# Meeting an acidic, helical face with a nanobody

The target is a hemerythrin-like domain-containing protein from Rhodospirillaceae bacterium, and the binder is a nanobody. Their meeting place poses a mixed chemical problem: the target's helices present several acids, a few greasy side chains, and polar groups between them. A binder has to answer charge with charge without neglecting the rest. Structures and outcomes alike come from a structure prediction model; no assay has tested any of them.

Target sequence: MASKIGFVEWQDSFELGYQPLDDSRRFLVESLNDLSRALGDGDYSEGGRLSLRFINAARRHFAREEDILEVIEFPGREDHKAHHGKLITIAKNLEKLCQDHPDPEDVNRGFLELMNMLLDDVIQGDQDFRDYLPRD

Starting nanobody: QVQLQESGGGLVQPGGSLRLSCAASGSTSRISTMGWYRQAPGKQRELVAAIQRYGFTDYADSVKGRFTISRDNAKNTVYLQMNSLKPEDTAVYYCTAEEYYRSGEYWGQGTQVTVSS

Computed backbone of the complex, before any changes:
Amino acid sequence: MASKIGFVEWQDSFELGYQPLDDSRRFLVESLNDLSRALGDGDYSEGGRLSLRFINAARRHFAREEDILEVIEFPGREDHKAHHGKLITIAKNLEKLCQDHPDPEDVNRGFLELMNMLLDDVIQGDQDFRDYLPRD
Amino acid sequence: QVQLQESGGGLVQPGGSLRLSCAASGSTSRISTMGWYRQAPGKQRELVAAIQRYGFTDYADSVKGRFTISRDNAKNTVYLQMNSLKPEDTAVYYCTAEEYYRSGEYWGQGTQVTVSS
């Protein structure tokens, strides 16, 4: 199950139609795939570095998204913010698991949890505010 | 509105196996997590297993290694394979579904599993 489920091909149907958010959402999915590859190879040093890269990119993306949701007065803004916070916590736990005498089973479980949280947000949850976004 | 239909319960001897199924119908596009809870007579309802849309699973400690949850997203159906059944697994098993961001929660009517010699 573990490493093979981490390869997600970006599809046009994932796009919100708002390039600033879509560019960073695509980057996060690509970062997830890179992380999956490193962990599938058993390279936990690289897995840790890629987890940190993901965390930094995710924080920047979520900050931008949350600011936009405030400006457009999206009613579900607080639910998205809470989901983003949980996702960052999961990513931090994965980074830690990669550094402290990695147990492959714990690492794979941490990755799967991260993947599910990101894909729930990117593929499904973000669509809830698509119609509130500017049309360009 | 989501409706959940369970099947697969029954009577089985200790050491035996059963497979539960639960299909979701209705407005299913927002379902993120599906799973199973159980309630034995005189006890509180407890989580047995849950599976998120993209494969993350969670199991009660008492069933780890014996039960396997799986999900067919195209059919909006969750399965619980229960192996090495013990008398203490006897309970009513309820299918559950939860929407993204905890915006909705749905429960099946329950199916009885009885493990008895």

Residues are numbered sequentially along each chain, not by an antibody scheme.

## The starting interface

On the target, Asp120, Asp121 and Asp128 supply negative charge, Leu112 and Leu119 offer greasy surface, and Asn116 is polar. Arg109 is a positive exception.

The nanobody's first loop places Arg30 in a salt bridge with Asp128. In its second loop, Gln52 hydrogen-bonds to Asn116, Tyr54 and Phe56 pack along the helix, and Asp58 pairs with Arg109. In the third loop, Tyr100 packs against Gln124, while Tyr101 sits near His80 and His83 and hydrogen-bonds to Asp121. This design is the first current lead.

## First loop and central helix

The first mutant carries the replacement serine 32 to lysine, and it scores below the current lead. Ser32 only grazes the target's Asp120. Lysine could in principle pair with an acid there, but the model finds no dependable pose, so the contacts cannot explain the loss.

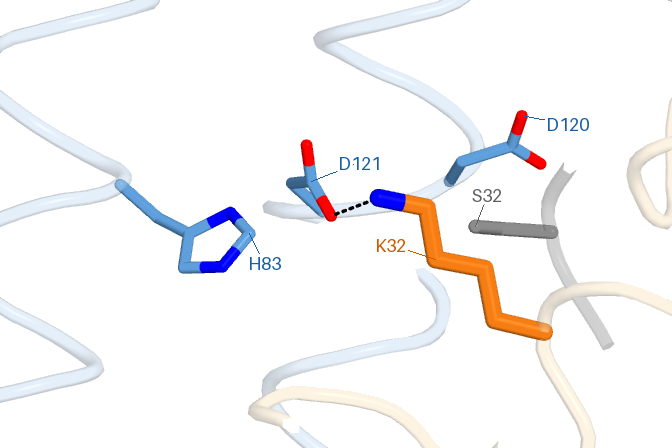
Serine 32 to lysine near target residues His83, Asp120 and Asp121, with the old side chain gray, the new one orange and the target blue. The close-ups each come from a single predicted structure, whose polar contacts are dashed; some don't hold up in repeat predictions, and the text doesn't count them.

Next comes tyrosine 54 to asparagine, which also scores below the lead. Tyr54 packs on the target's Asn116, Leu119, Asp120 and Ile123, and its backbone hydrogen-bonds to Asn116. Asparagine is smaller and has no aromatic ring, which probably leaves the greasy part of this surface poorly covered. No trustworthy pose emerges.

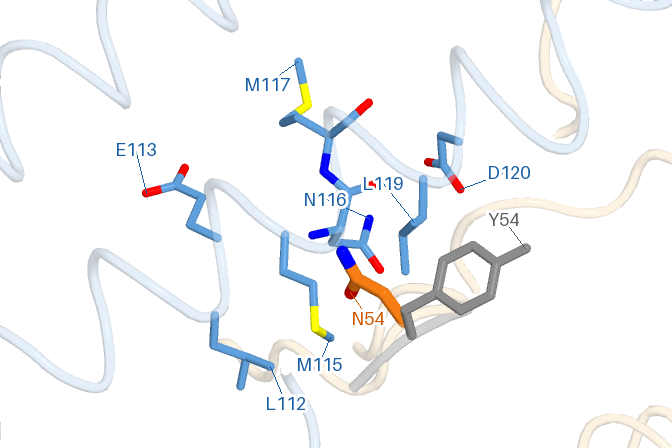
Tyrosine 54 to asparagine, laid onto the earlier design's pose, with Asn116, Leu119 and Asp120 among the target residues drawn.

Phenylalanine 56 to proline is a third replacement that scores below the lead. The phenylalanine lies against the target's Arg109, Leu112, Glu113 and Asn116. Proline offers less side chain and stiffens the backbone, and either change may be to blame; the binding pose is again uncertain.

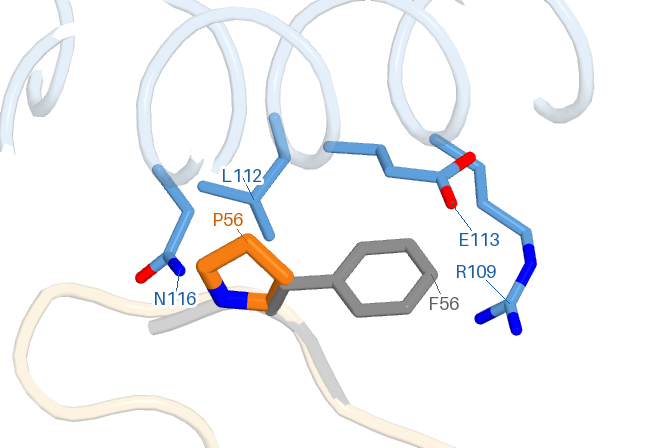
Phenylalanine 56 to proline, laid onto the earlier design's pose, beside target residues Arg109, Leu112, Glu113 and Asn116.

## The acidic flank

With arginine 30 to histidine, the mutant scores below the current lead, still the starting design. Arg30 holds a salt bridge with the target's Asp128. Histidine is shorter and mostly uncharged at neutral pH, so it is likely a weaker partner for that acid. The model does not settle on a pose that would show its contacts.

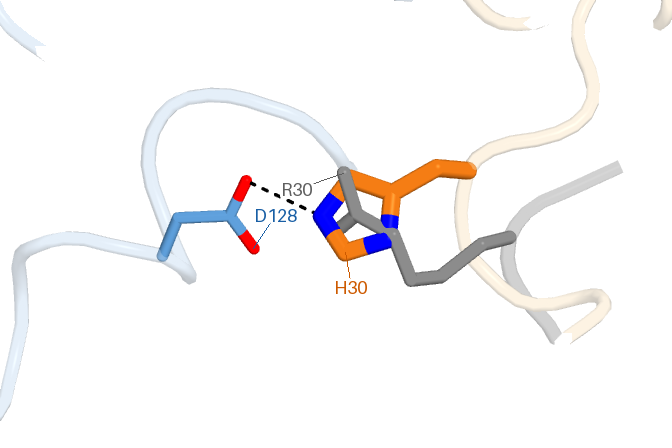
Arginine 30 to histidine, with target residue Asp128.

Tyrosine 100 to arginine scores above the lead and is carried forward. The tyrosine touches only Gln124 on the target; the arginine packs on Asp120, Gln124 and Gly125 and forms a salt bridge with Asp120. Tyr101 loses its hydrogen bond to Asp121 in the process. The new charge pairing plausibly outweighs that loss.

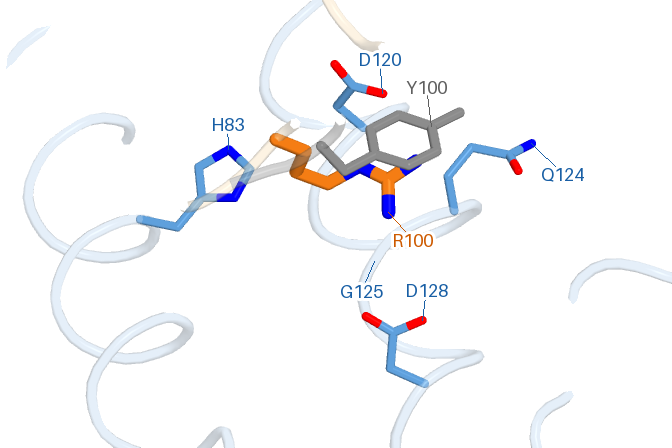
Tyrosine 100 to arginine, with target residues His83, Asp120, Gln124, Gly125 and Asp128.

Serine 32 to lysine now returns, this time alongside Arg100. The mutant scores above the current lead and replaces it. Lys32 packs on the target's Asp120 and Asp121 and makes a salt bridge with Asp121, an apt match of opposite charges. In exchange, Gln52 gives up its hydrogen bond to Asn116, and Arg100 loses some packing. Why lysine succeeds here but not in the starting design is not clear from the contacts.

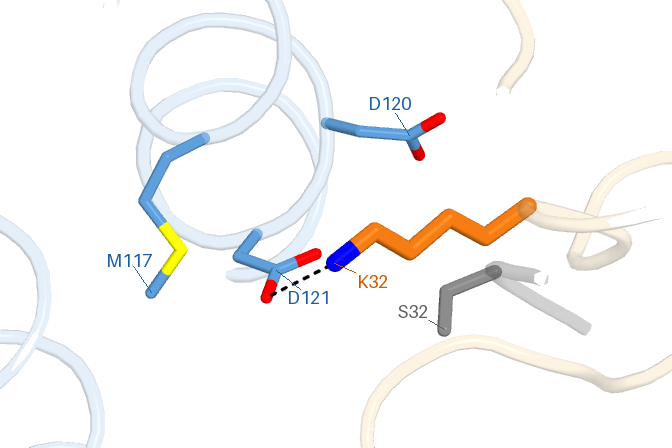
Serine 32 to lysine in the design carrying Arg100, with target residues Met117, Asp120 and Asp121.

## The second loop against the helix

Glutamine 52 to phenylalanine scores far below the lead. Gln52 still packs on the target's Asn116, although their hydrogen bond is gone. Phenylalanine swaps a polar side chain for a bulky greasy one, probably a poor match for that polar neighbour. The model offers no reliable pose.

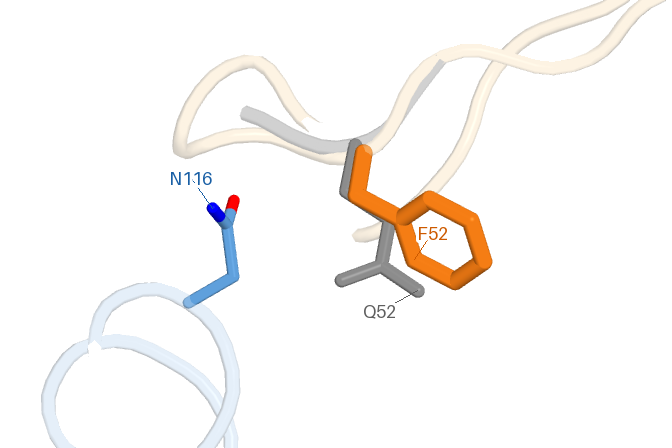
Glutamine 52 to phenylalanine, laid onto the earlier design's pose, with target residue Asn116.

Glycine 55 to lysine scores level with the current lead, which stays in place. Both residues merely brush the target's Leu112 and Asn116, so the added length and charge seem to find no useful partner. Small contact shifts elsewhere, some gained and some lost, bring no clear change.

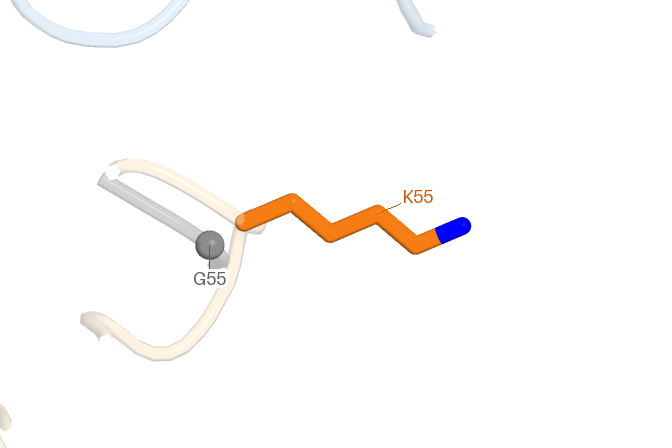
Glycine 55 to lysine, with no target residue close enough to be drawn.

Tyrosine 54 to lysine scores far below the lead. The tyrosine packs on the target's Asn116, Leu119 and Asp120. Lysine could attract the acid, but it lacks an aromatic ring, and that appears to be a bad trade beside Leu119. Its own contacts remain unknown, for want of a confident placement.

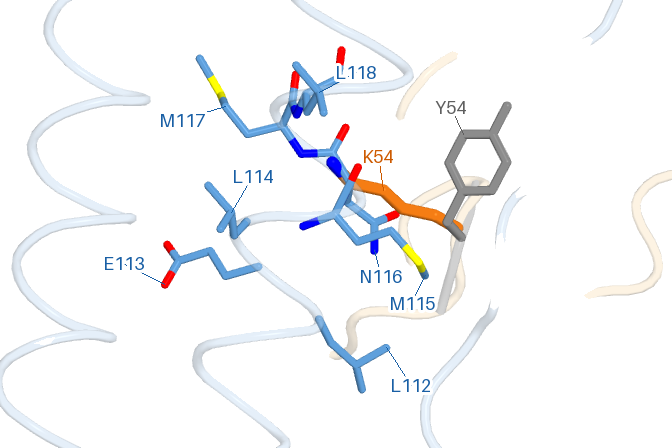
Tyrosine 54 to lysine, laid onto the earlier design's pose, with Leu112, Met115 and Asn116 among the target residues drawn.

Arginine 53 to proline also lands far below the lead. In the lead, Arg53 forms a salt bridge with the target's Asp120. Proline cannot carry that charge, which likely contributes to the drop, though its rigid backbone could matter too. The predicted pose is not reliable.

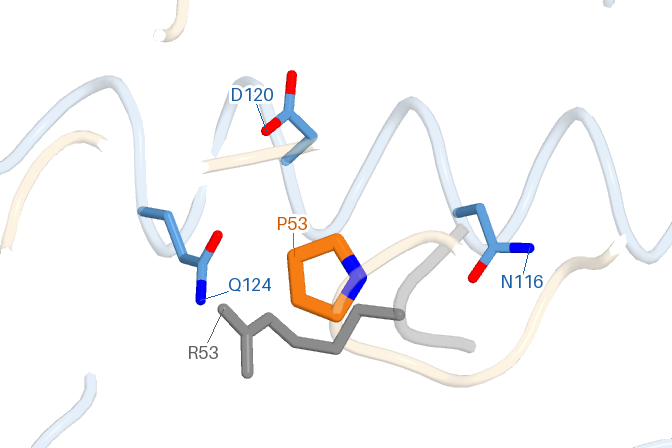
Arginine 53 to proline, with target residues Asn116, Asp120 and Gln124.

Glutamine 52 to leucine puts a smaller greasy side chain where phenylalanine was tried, and it too scores far below the lead. Losing polarity beside the target's Asn116 is the likely common fault, since the two replacements differ in size and shape. Here as well, the model commits to no pose.

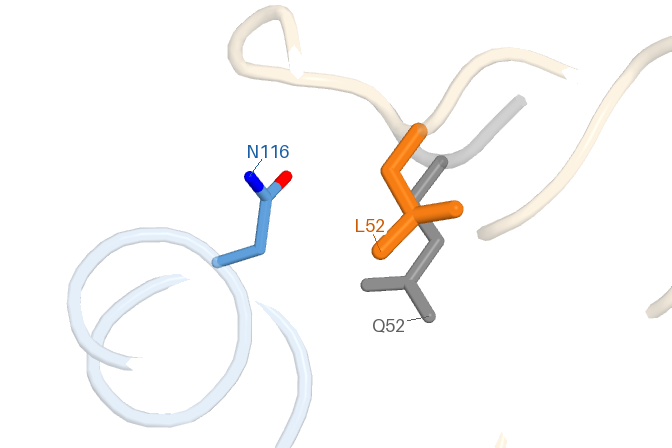
Glutamine 52 to leucine, with target residue Asn116.

Phenylalanine 56 to leucine scores far above the lead and takes its place. Leucine keeps the packing on the target's Arg109, Leu112 and Glu113 but drops Asn116. Arg53 gains packing on Asp120, while Tyr54 loses its own there and Tyr101 leaves His80. A compact greasy side chain may simply suit Leu112 better, but the contact changes do not account for so large a gain.

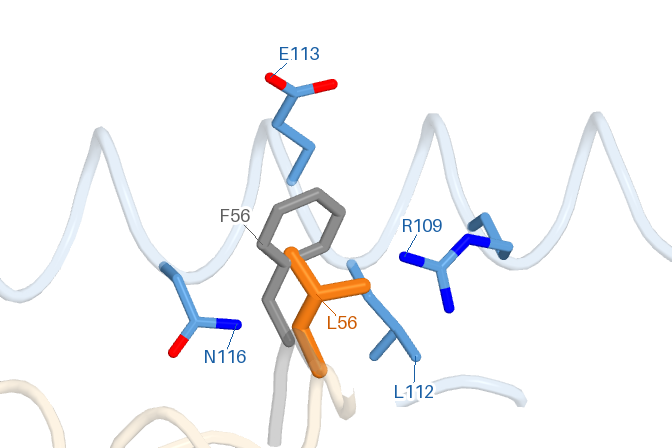
Phenylalanine 56 to leucine, with target residues Arg109, Leu112, Glu113 and Asn116.

## Back to the first and third loops

Arginine 30 to isoleucine scores below the current lead. The salt bridge to the target's Asp128 disappears, and isoleucine makes no steady contact in its place. An uncharged, greasy side chain has little to offer an acid, which probably explains the decline.

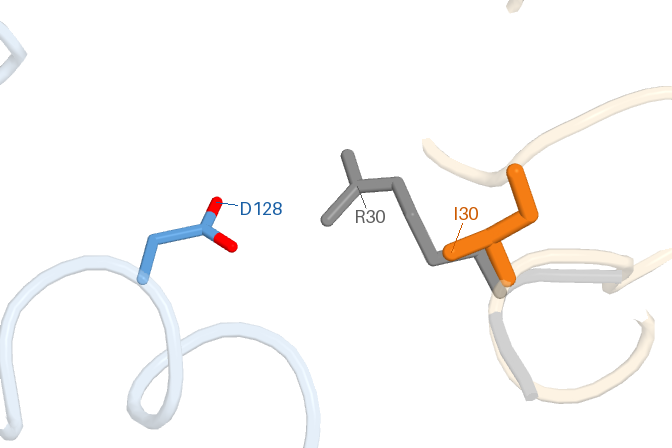
Arginine 30 to isoleucine, with target residue Asp128.

Tyrosine 101 to glycine also scores below the lead. Tyr101 packs on the target's His83 and Asp121, and its side chain hydrogen-bonds to the backbone of Asp121. Glycine, having no side chain to do either, only grazes both residues. Arg100 meanwhile trades its salt bridge with Asp120 for a hydrogen bond to the backbone of Gln124. The loss of the tyrosine's contacts is the simplest explanation.

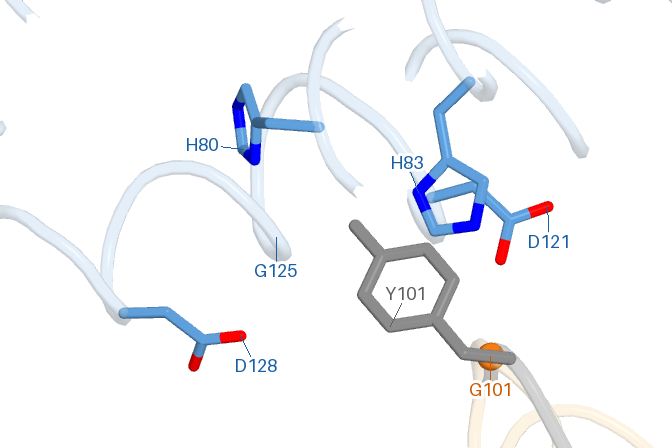
Tyrosine 101 to glycine, with target residues His80, His83, Asp121, Gly125 and Asp128.

Threonine 33 to lysine scores about the same as the lead, so it is not adopted. Neither side chain keeps a steady hold on the target. Arg100 loses its salt bridge with Asp120, yet the score barely responds, and the contacts do not say why.

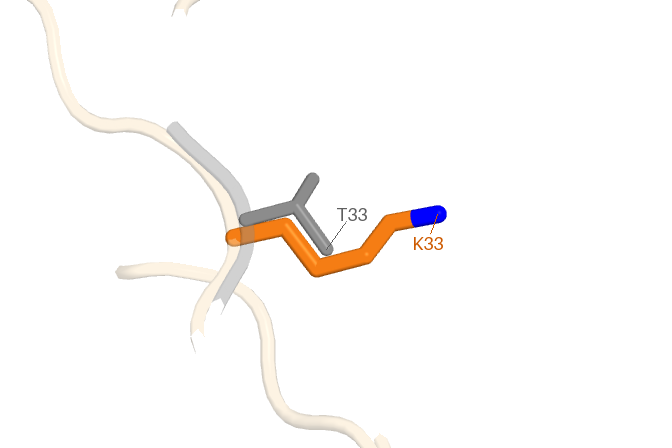
Threonine 33 to lysine, with no target residue close enough to be drawn.

## The finished complex

The overall best is the phenylalanine 56 to leucine mutant, which also carries Arg100 and Lys32. It scores far above the starting design, and its modelled interface is confident.

Final nanobody: QVQLQESGGGLVQPGGSLRLSCAASGSTSRIKTMGWYRQAPGKQRELVAAIQRYGLTDYADSVKGRFTISRDNAKNTVYLQMNSLKPEDTAVYYCTAEERYRSGEYWGQGTQVTVSS

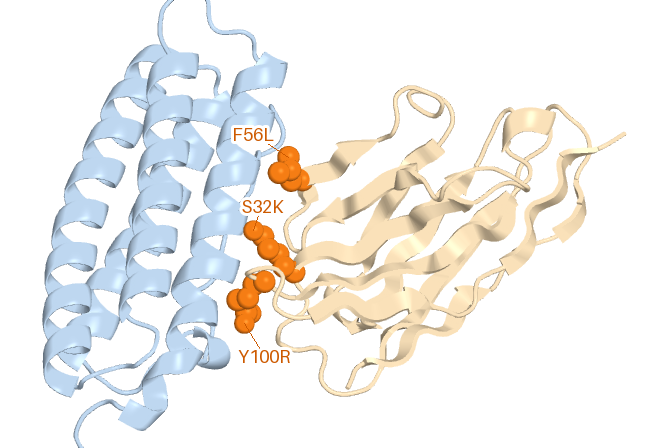
The whole final complex, with the target pale blue, the binder pale orange, and the side chains that differ from the start shown as orange spheres.

## What this target wants from a binder

The predictions favor positive charge facing the target's acids. Arg30 answers Asp128, and neither histidine nor isoleucine replaces it well. Arg100 and Arg53 answer Asp120, and Lys32 answers Asp121. Lysine 32 helps only in the design that already has Arg100, so its value may depend on context. Nor is positive charge useful everywhere: lysine at 33 or 55 finds no firm partner and brings no clear gain.

Along the helix, the needs are more particular. Position 54 favors tyrosine over both asparagine and lysine. Position 52 favors polar glutamine beside Asn116, and greasy replacements there are best avoided. Position 56 favors leucine over phenylalanine, with proline a poor choice in the starting design; proline also fares badly at 53. Tyrosine 101 is worth keeping for its contacts with His83 and Asp121. Asp58, paired with Arg109, and Thr57, whose backbone hydrogen-bonds to the same residue, were never varied, so their importance is only suggested by the modelled contacts.